Student: What surface of the target does this binder cover?

Tutor: A patch of helices and loops on a bacterial M67 family peptidase, where hydrophobic side chains lie among charged ones. The structures are computed rather than measured, and each mutation's effect is likewise inferred from the predicted interface.

Student: The target sequence is: MPDALWLSPAHLDAIIEHARIHKPLEACGILAGDGEGRVREVFLMDNAEHSPTLYMMDSREQFRVFDEIDREGLELVAIFHSHPHSPAVPSPRDCELAFYPDALYLIVSLMDEQPDCHAYRIVDNQVEEAEIVVTGEDELP

The starting minibinder, 93 residues long, is: DLSREELEELLRRNERRARRLKQLLVWLMRQYEVAEEIYDERFEDRDPDDDDEEEERRWERYLANMKEDIAEVMRKWERVRRRVRELRRRLRQ

Predicted structure:
């Protein structure tokens, strides 16, 4: 399990824009990459719940995305979702929905005009903050 | 006819595929359990004044679709497992 979430400015911009487009509903998606926490691909997804306080990813879309991740030789790195009107802190519900124990959880808050992003490790209802490192793709080997 | 090396590579690919399908199956089953709990809590003790009939039907549809998707992933996993057993048998001969 990686200690940090590594992504490019373009990845982060896409995630934030997706969250903005869906406001006031929660947005969600999947981040894939290498086993060292480096994001290579962002899968922007629709929230099947259509809710401002809950996200649920469609199971057929999850299967399609995981199948694509496998075909590309990538791994699941993180799940992201947005909080349109609350801080970037996991709620008790977010902890219940943390089904992927090996993934990080990136939360984008749009509570304030300036987006606020935090990443977390969530295992057995234990929450530990992880670092977000924004870097260009040319710094990868 | 495939060479031994080609059979070994095909086995490794199918073993990875089987493992990933099983992992997805486990995750979807956990999601179904939690979604079912949310549904039960939300609509079991319903207030007749609540405006949630459409939401209840949407949740029922979501649960039904997830159950069908789990069954499909399980069938795919079973097919890949059968292929793995066949490849292992051929490599032992």
């Amino acid at each position: 399990m990686p200690d940090a979430l590594w992504l490019s400015p373009a990845h982060l911009d896409a995630i934030i824009e997706h969250a903005r487009i869906h406001k006031p509903l929660e947005a969600c998606g999947i981040l894939a990459g290498d086993g060292e926490g480096r994001v290579r691909e962002v899968f922007l997804m629709d929230n099947a719940e259509h809710s401002p306080t809950l996200y649920m990813m469609d199971s057929r879309e999850q299967f399609r995305v995981f199948d694509e991740i496998d075909r590309e030789g990538l791994e699941l790195v993180a799940i992201f979702h947005s909080h349109p009107h609350s801080p970037a802190v996991p709620s008790p519900r977010d902890c219940e929905l943390a089904f992927y124990p090996d993934a990080l959880y990136l939360i984008v808050s749009l509570m304030d005009e300036q987006p606020d992003c935090h990443a977390y490790r969530i295992v057995d209802n234990q929450v530990e903050e992880a670092e977000i490192v924004v870097t260009g793709e040319d710094e990868l080997p | 006819d495939l060479s031994r090396e080609e059979l070994e590579e095909l086995l490794r690919r199918n073993e990875r595929r089987a493992r990933r399908l099983k992992q997805l199956l486990v995750w979807l089953m956990r999601q179904y359990e939690v979604a079912e709990e949310i549904y039960d809590e939300r609509f079991e003790d319903r207030d007749p004044d609540d405006d949630d009939e459409e939401e209840e039907r949407r949740w029922e549809r979501y649960l039904a679709n997830m159950k069908e998707d789990i069954a499909e992933v399980m069938r795919k996993w079973e097919r890949v497992r059968r292929r793995v057993r066949e490849l292992r048998r051929r490599l032992r001969q």

Each trial mutates the baseline, meaning the best binder so far. In the binder's first helix, R20 packs against target D70 and forms a salt bridge with it. True or false: R to D at position 20 strengthens predicted binding.

Tutor: False; predicted binding gets much weaker, and the variant cannot be placed reliably on the target. Aspartate probably puts a repelling negative charge beside D70. The baseline stays.

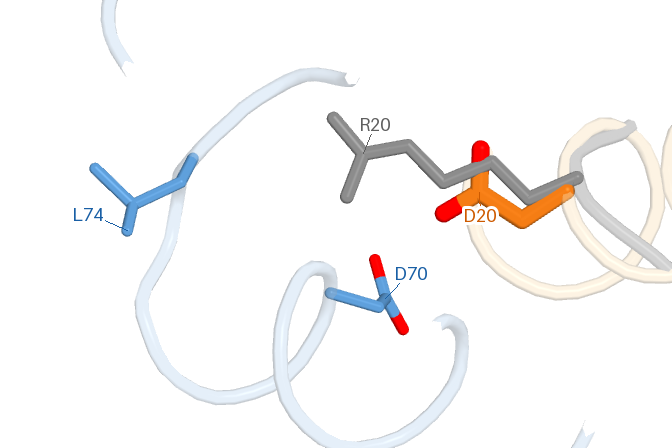
R to D at position 20, overlaid on the earlier pose near target D70 and L74, with the old side chain gray, the new one orange and target residues blue. Throughout, dashed lines are the polar contacts of just the one model drawn; the text follows the consensus of the predictions, so the two can differ.

Student: Binder R17 forms salt bridges with target D67 and D70. Is R to N at position 17 predicted to strengthen or weaken binding?

Tutor: To weaken it greatly, so R17 stays. No dependable bound arrangement emerges. Short, neutral asparagine presumably lacks the reach and charge to engage those aspartates.

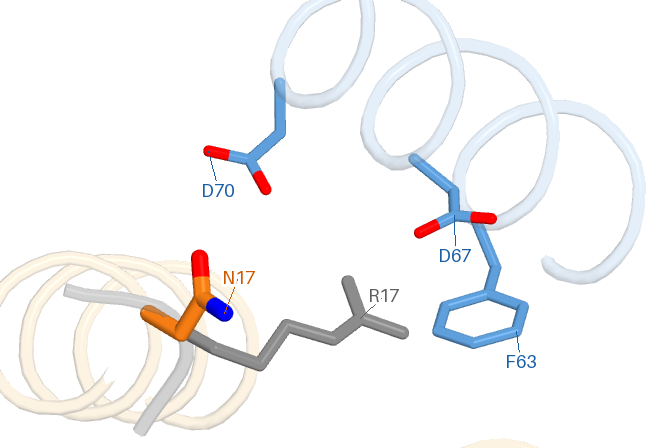
R to N at position 17, with target F63, D67 and D70.

Student: Further along that helix, I38 rests against target R93. How does I to P at position 38 compare with the baseline in predicted affinity?

Tutor: It matches closely and is not adopted. Proline has no consistent partner, but contacts appear elsewhere, including a salt bridge from binder R20 to target E75. These may offset the lost packing and proline's tendency to disturb helices.

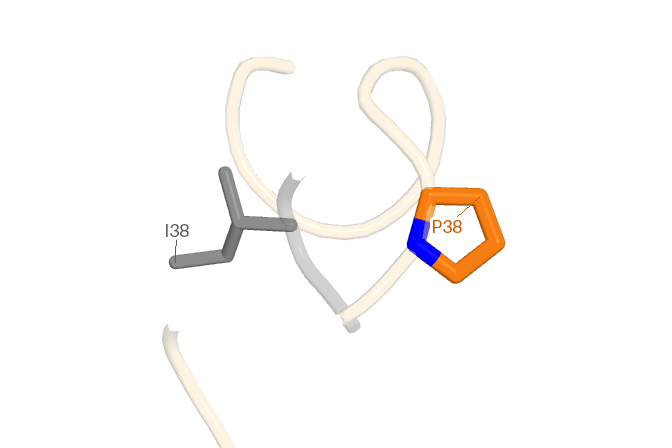
I to P at position 38, with the old binder overlaid on the new pose.

Student: Binder V34 sits against target L97. Would V to W at position 34 help or hurt the interaction?

Tutor: Hurt, according to the prediction, so valine stays. The binder's placement becomes uncertain, perhaps because tryptophan is too bulky for this spot.

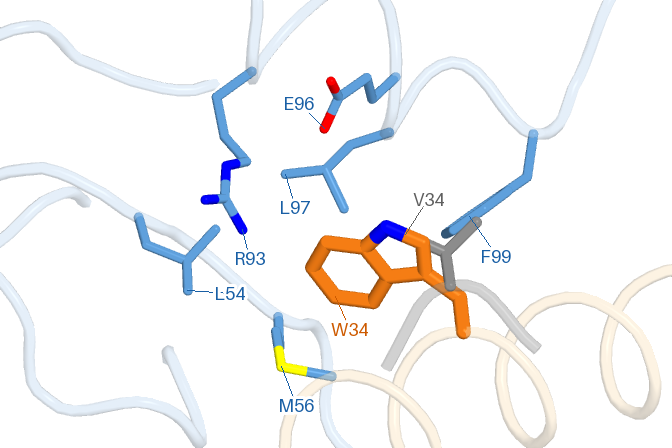
V to W at position 34, with target residues including M56, R93, L97 and F99.

Student: Binder L21 only grazes target F63. Is L to E at position 21 bad news for binding?

Tutor: Yes, predicted binding suffers, and leucine is retained. There is no trustworthy complex to inspect, but a carboxylate may be unwelcome beside the target's aromatic F63 and acidic D67.

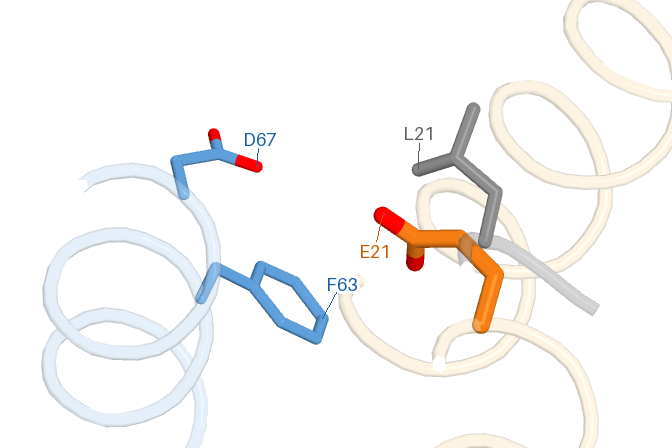
L to E at position 21, with target F63 and D67.

Student: In the binder's second helix, Y62 lies against target A48 and M56. True or false: Y to V at position 62 strengthens predicted binding.

Tutor: False; it gets far weaker in the prediction, with no convincing docking, and the mutation is dropped. Valine is probably too short to replace the ring's packing, and it also favors helices less.

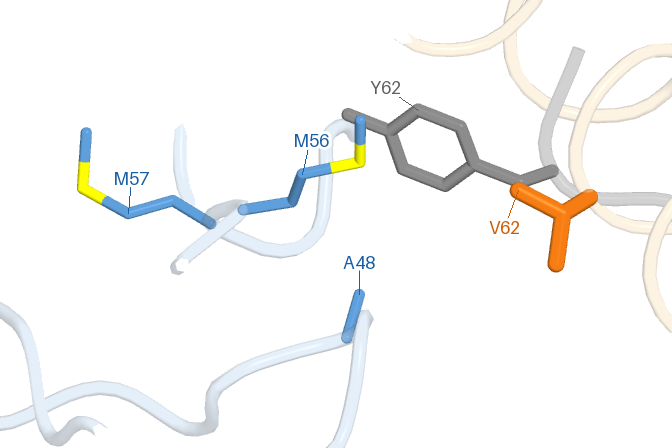
Y to V at position 62, with target A48, M56 and M57.

Student: Back to binder R20 and its salt bridge with target D70. Is R to I at position 20 predicted to strengthen or weaken binding?

Tutor: Neither; predicted binding stays about the same, and arginine remains. Isoleucine packs against target F66 and D70. Binder R16 picks up target G73 and L74, while binder R17 loses its bridge to D67. New contacts apparently can substitute for the positive charge, which suggests aspartate's problem goes beyond a missing bridge.

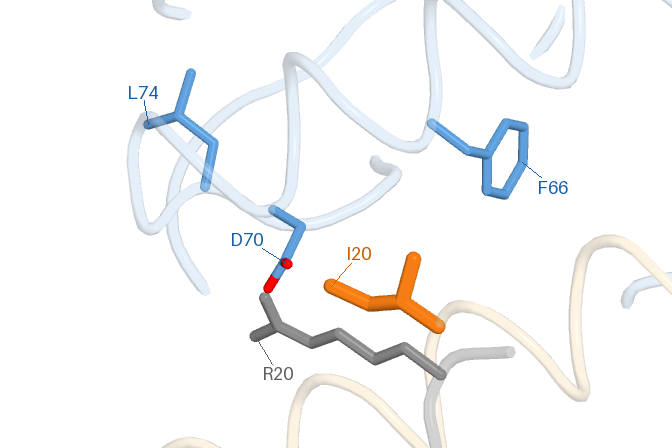
R to I at position 20, with target F66, D70 and L74.

Student: Binder V34 still touches target L97. How does V to I at position 34 compare with the baseline in expected affinity?

Tutor: It falls short and is set aside. Isoleucine reaches target R93 and E96 as well as L97, and other contacts form, though binder E72 loses its salt bridge to target R60. The contacts don't clearly explain the decline; even a little extra bulk may shift the fit.

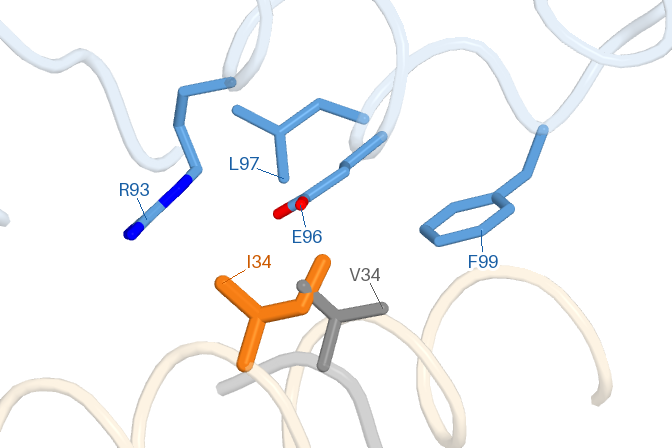
V to I at position 34, with target R93, E96, L97 and F99.

Student: Would Y to F at position 62, where the binder meets target A48 and M56, help or hurt?

Tutor: It is predicted to help, and F62 enters the baseline. Phenylalanine keeps both contacts, and binder R20 gains a salt bridge to target E75. This nonpolar spot seems to want the ring and do better without the hydroxyl.

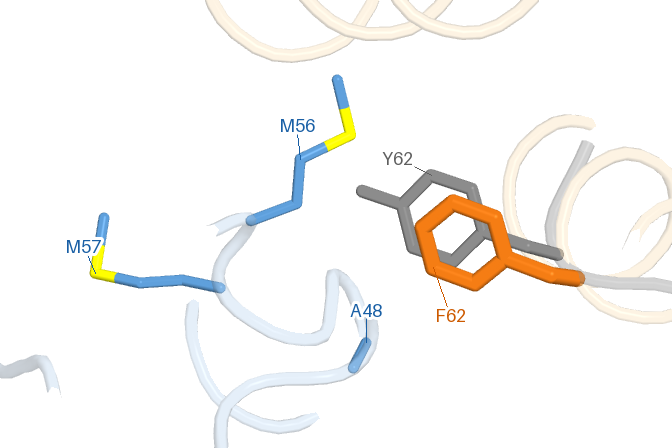
Y to F at position 62, with target A48, M56 and M57.

Student: Binder L24, in the first helix, nestles against target F63 and F66. Is L to N at position 24 bad news?

Tutor: Yes, modelled binding suffers, so leucine stays. Asparagine touches F66 but loses F63. A polar amide is likely a poor partner for these hydrophobic rings.

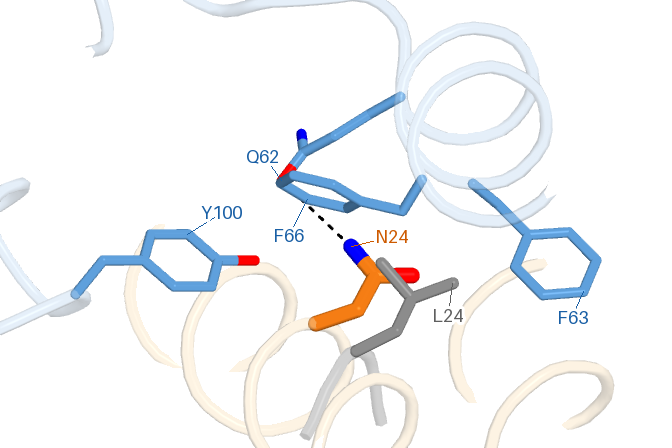
L to N at position 24, with target Q62, F63, F66 and Y100.

Student: One turn along, binder L28 contacts target S59. True or false: L to Y at position 28 strengthens predicted binding.

Tutor: False; computed binding weakens sharply, and the baseline is unchanged. The variant has no well-defined position on the target. Tyrosine may be too large to fit against the target helix carrying S59.

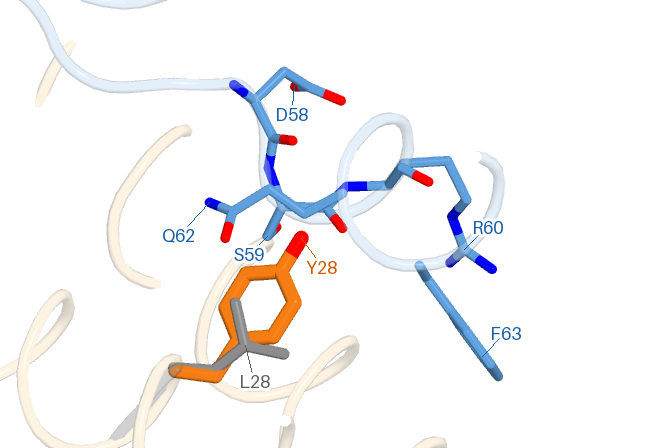
L to Y at position 28, overlaid on the earlier pose near target S59, R60, Q62 and F63.

Student: In the second helix, binder D69 packs against target S59 and R60, hydrogen bonds to S59 and the R60 backbone, and forms a salt bridge with R60. Is D to Q at position 69 predicted to strengthen or weaken binding?

Tutor: To weaken it, so it is not kept. Glutamine hydrogen bonds to target D58 and S59 and still packs against S59, but loses R60. Other contacts go too, including binder E72 against target F63. The longer side chain may push the surfaces out of register.

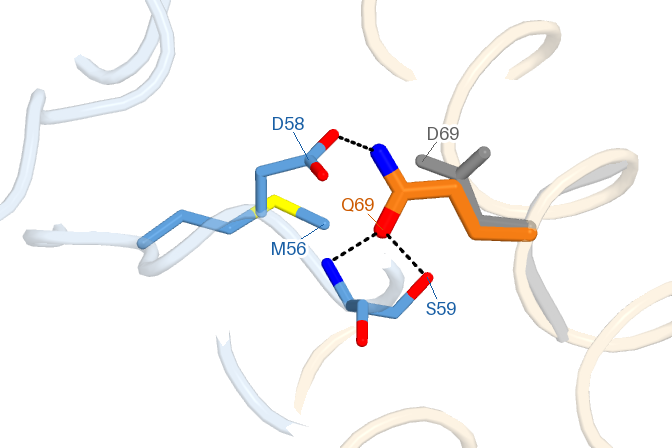
D to Q at position 69, with the old binder overlaid on the new pose near target M56, D58 and S59.

Student: Binder W27, in the first helix, leans on the target loop bearing F99 and Y100. How does W to I at position 27 compare in predicted affinity?

Tutor: It outperforms the baseline and is carried forward with F62. Isoleucine touches the same residues, so the contacts don't explain the gain. A compact hydrophobic group may simply settle against those rings more easily.

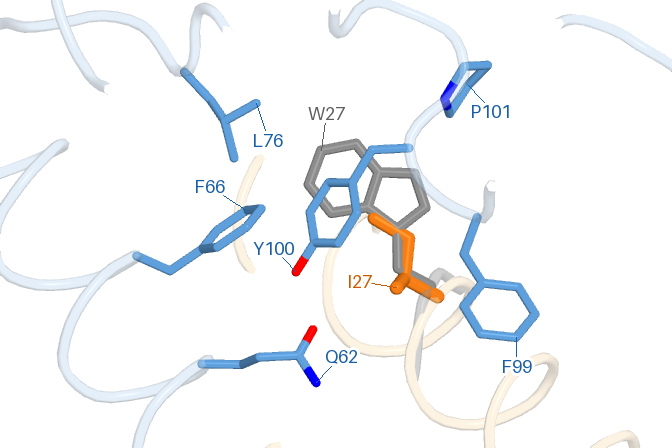
W to I at position 27, with target residues including F66, F99 and Y100.

Student: In this baseline, binder R16 has a salt bridge with target D70. Would R to H at position 16 help or hurt?

Tutor: Neither, really, in the prediction, so R16 stays. Histidine only brushes D70. Binder R42 gains a bridge to target E49, while binder R20 loses its bridge to E75. R16 looks dispensable, perhaps because neighboring arginines already serve D70.

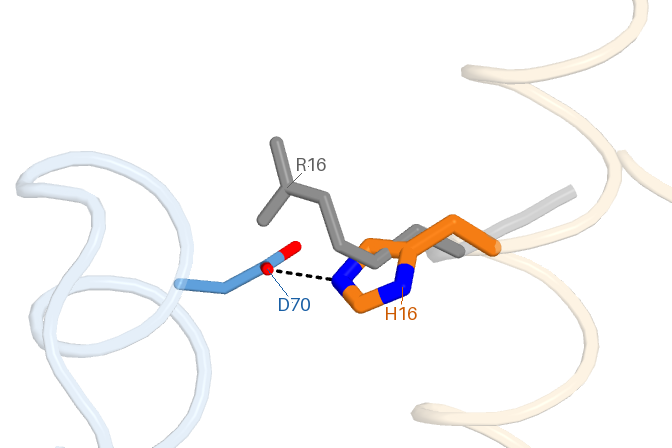
R to H at position 16, with target D70.

Student: Binder D69 still has its polar network with target S59 and R60. Is D to T at position 69 bad news?

Tutor: No, good news: predicted binding rises, and T69 joins the baseline. Threonine gives up those polar bonds and packs against target S59 and F63. Binder L21 now meets target F66, and binder R42 and R58 engage target E49. Threonine's methyl group plausibly suits the F63 ring.

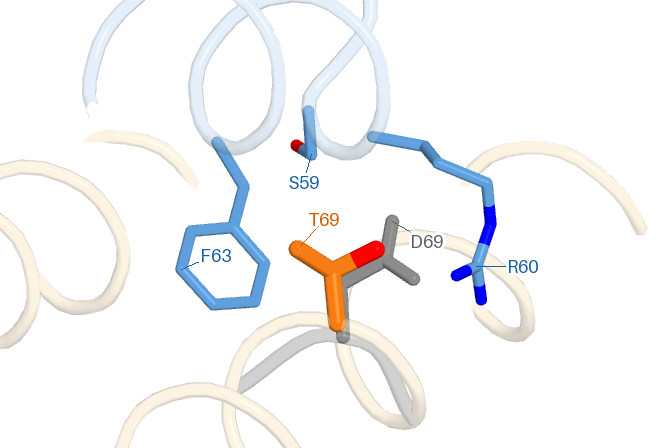
D to T at position 69, with target S59, R60 and F63.

Student: With binder T69 against target S59 and F63, true or false: T to S at position 69 strengthens predicted binding.

Tutor: False; predicted binding gets weaker, and threonine stays. Serine keeps S59 and hydrogen bonds to the target's R60 backbone, but loses F63. Binder R16 gains a bridge to target D70, while binder E72 loses its bridge to R60. Since serine lacks only the methyl, that group probably matters.

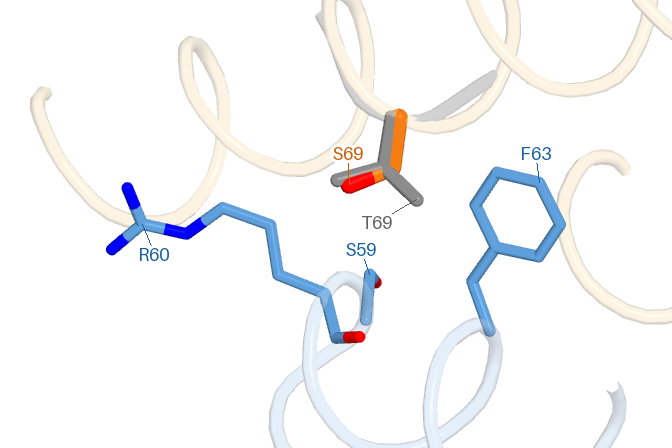
T to S at position 69, with target S59, R60 and F63.

Student: Which design comes out best overall?

Tutor: The one combining Y to F at position 62, W to I at position 27 and D to T at position 69. It is predicted to bind far better than the start, with a confidently modelled interface.

Its sequence is: DLSREELEELLRRNERRARRLKQLLVILMRQYEVAEEIYDERFEDRDPDDDDEEEERRWERFLANMKETIAEVMRKWERVRRRVRELRRRLRQ

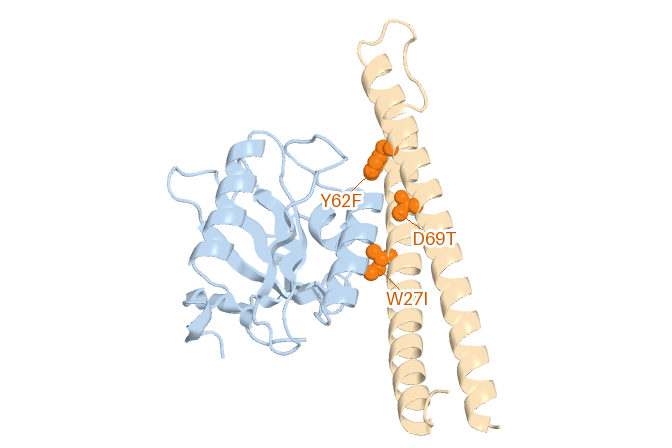
The final complex, with the target pale blue, the binder pale orange and side chains that differ from the start as orange spheres.

Student: So what does this target want from a binder?

Tutor: The predictions favor closely sized hydrophobic side chains. On the binder's first helix, that means L21 and L24 by the target's F63 and F66 patch, I27 against F99 and Y100, L28 against S59, and V34 against L97. On the second, they favor F62 against target A48 and M56, and short, methyl-bearing T69 against S59 and F63.

Near target D70, they favor arginine at binder position 17, while position 20 tolerates isoleucine and 16 tolerates histidine. Further along, 38 even accepts proline. They argue against acids at binder positions 20 and 21, asparagine at 17 or 24, extra bulk at 28 or 34, valine in place of the ring at 62, and glutamine or serine at 69.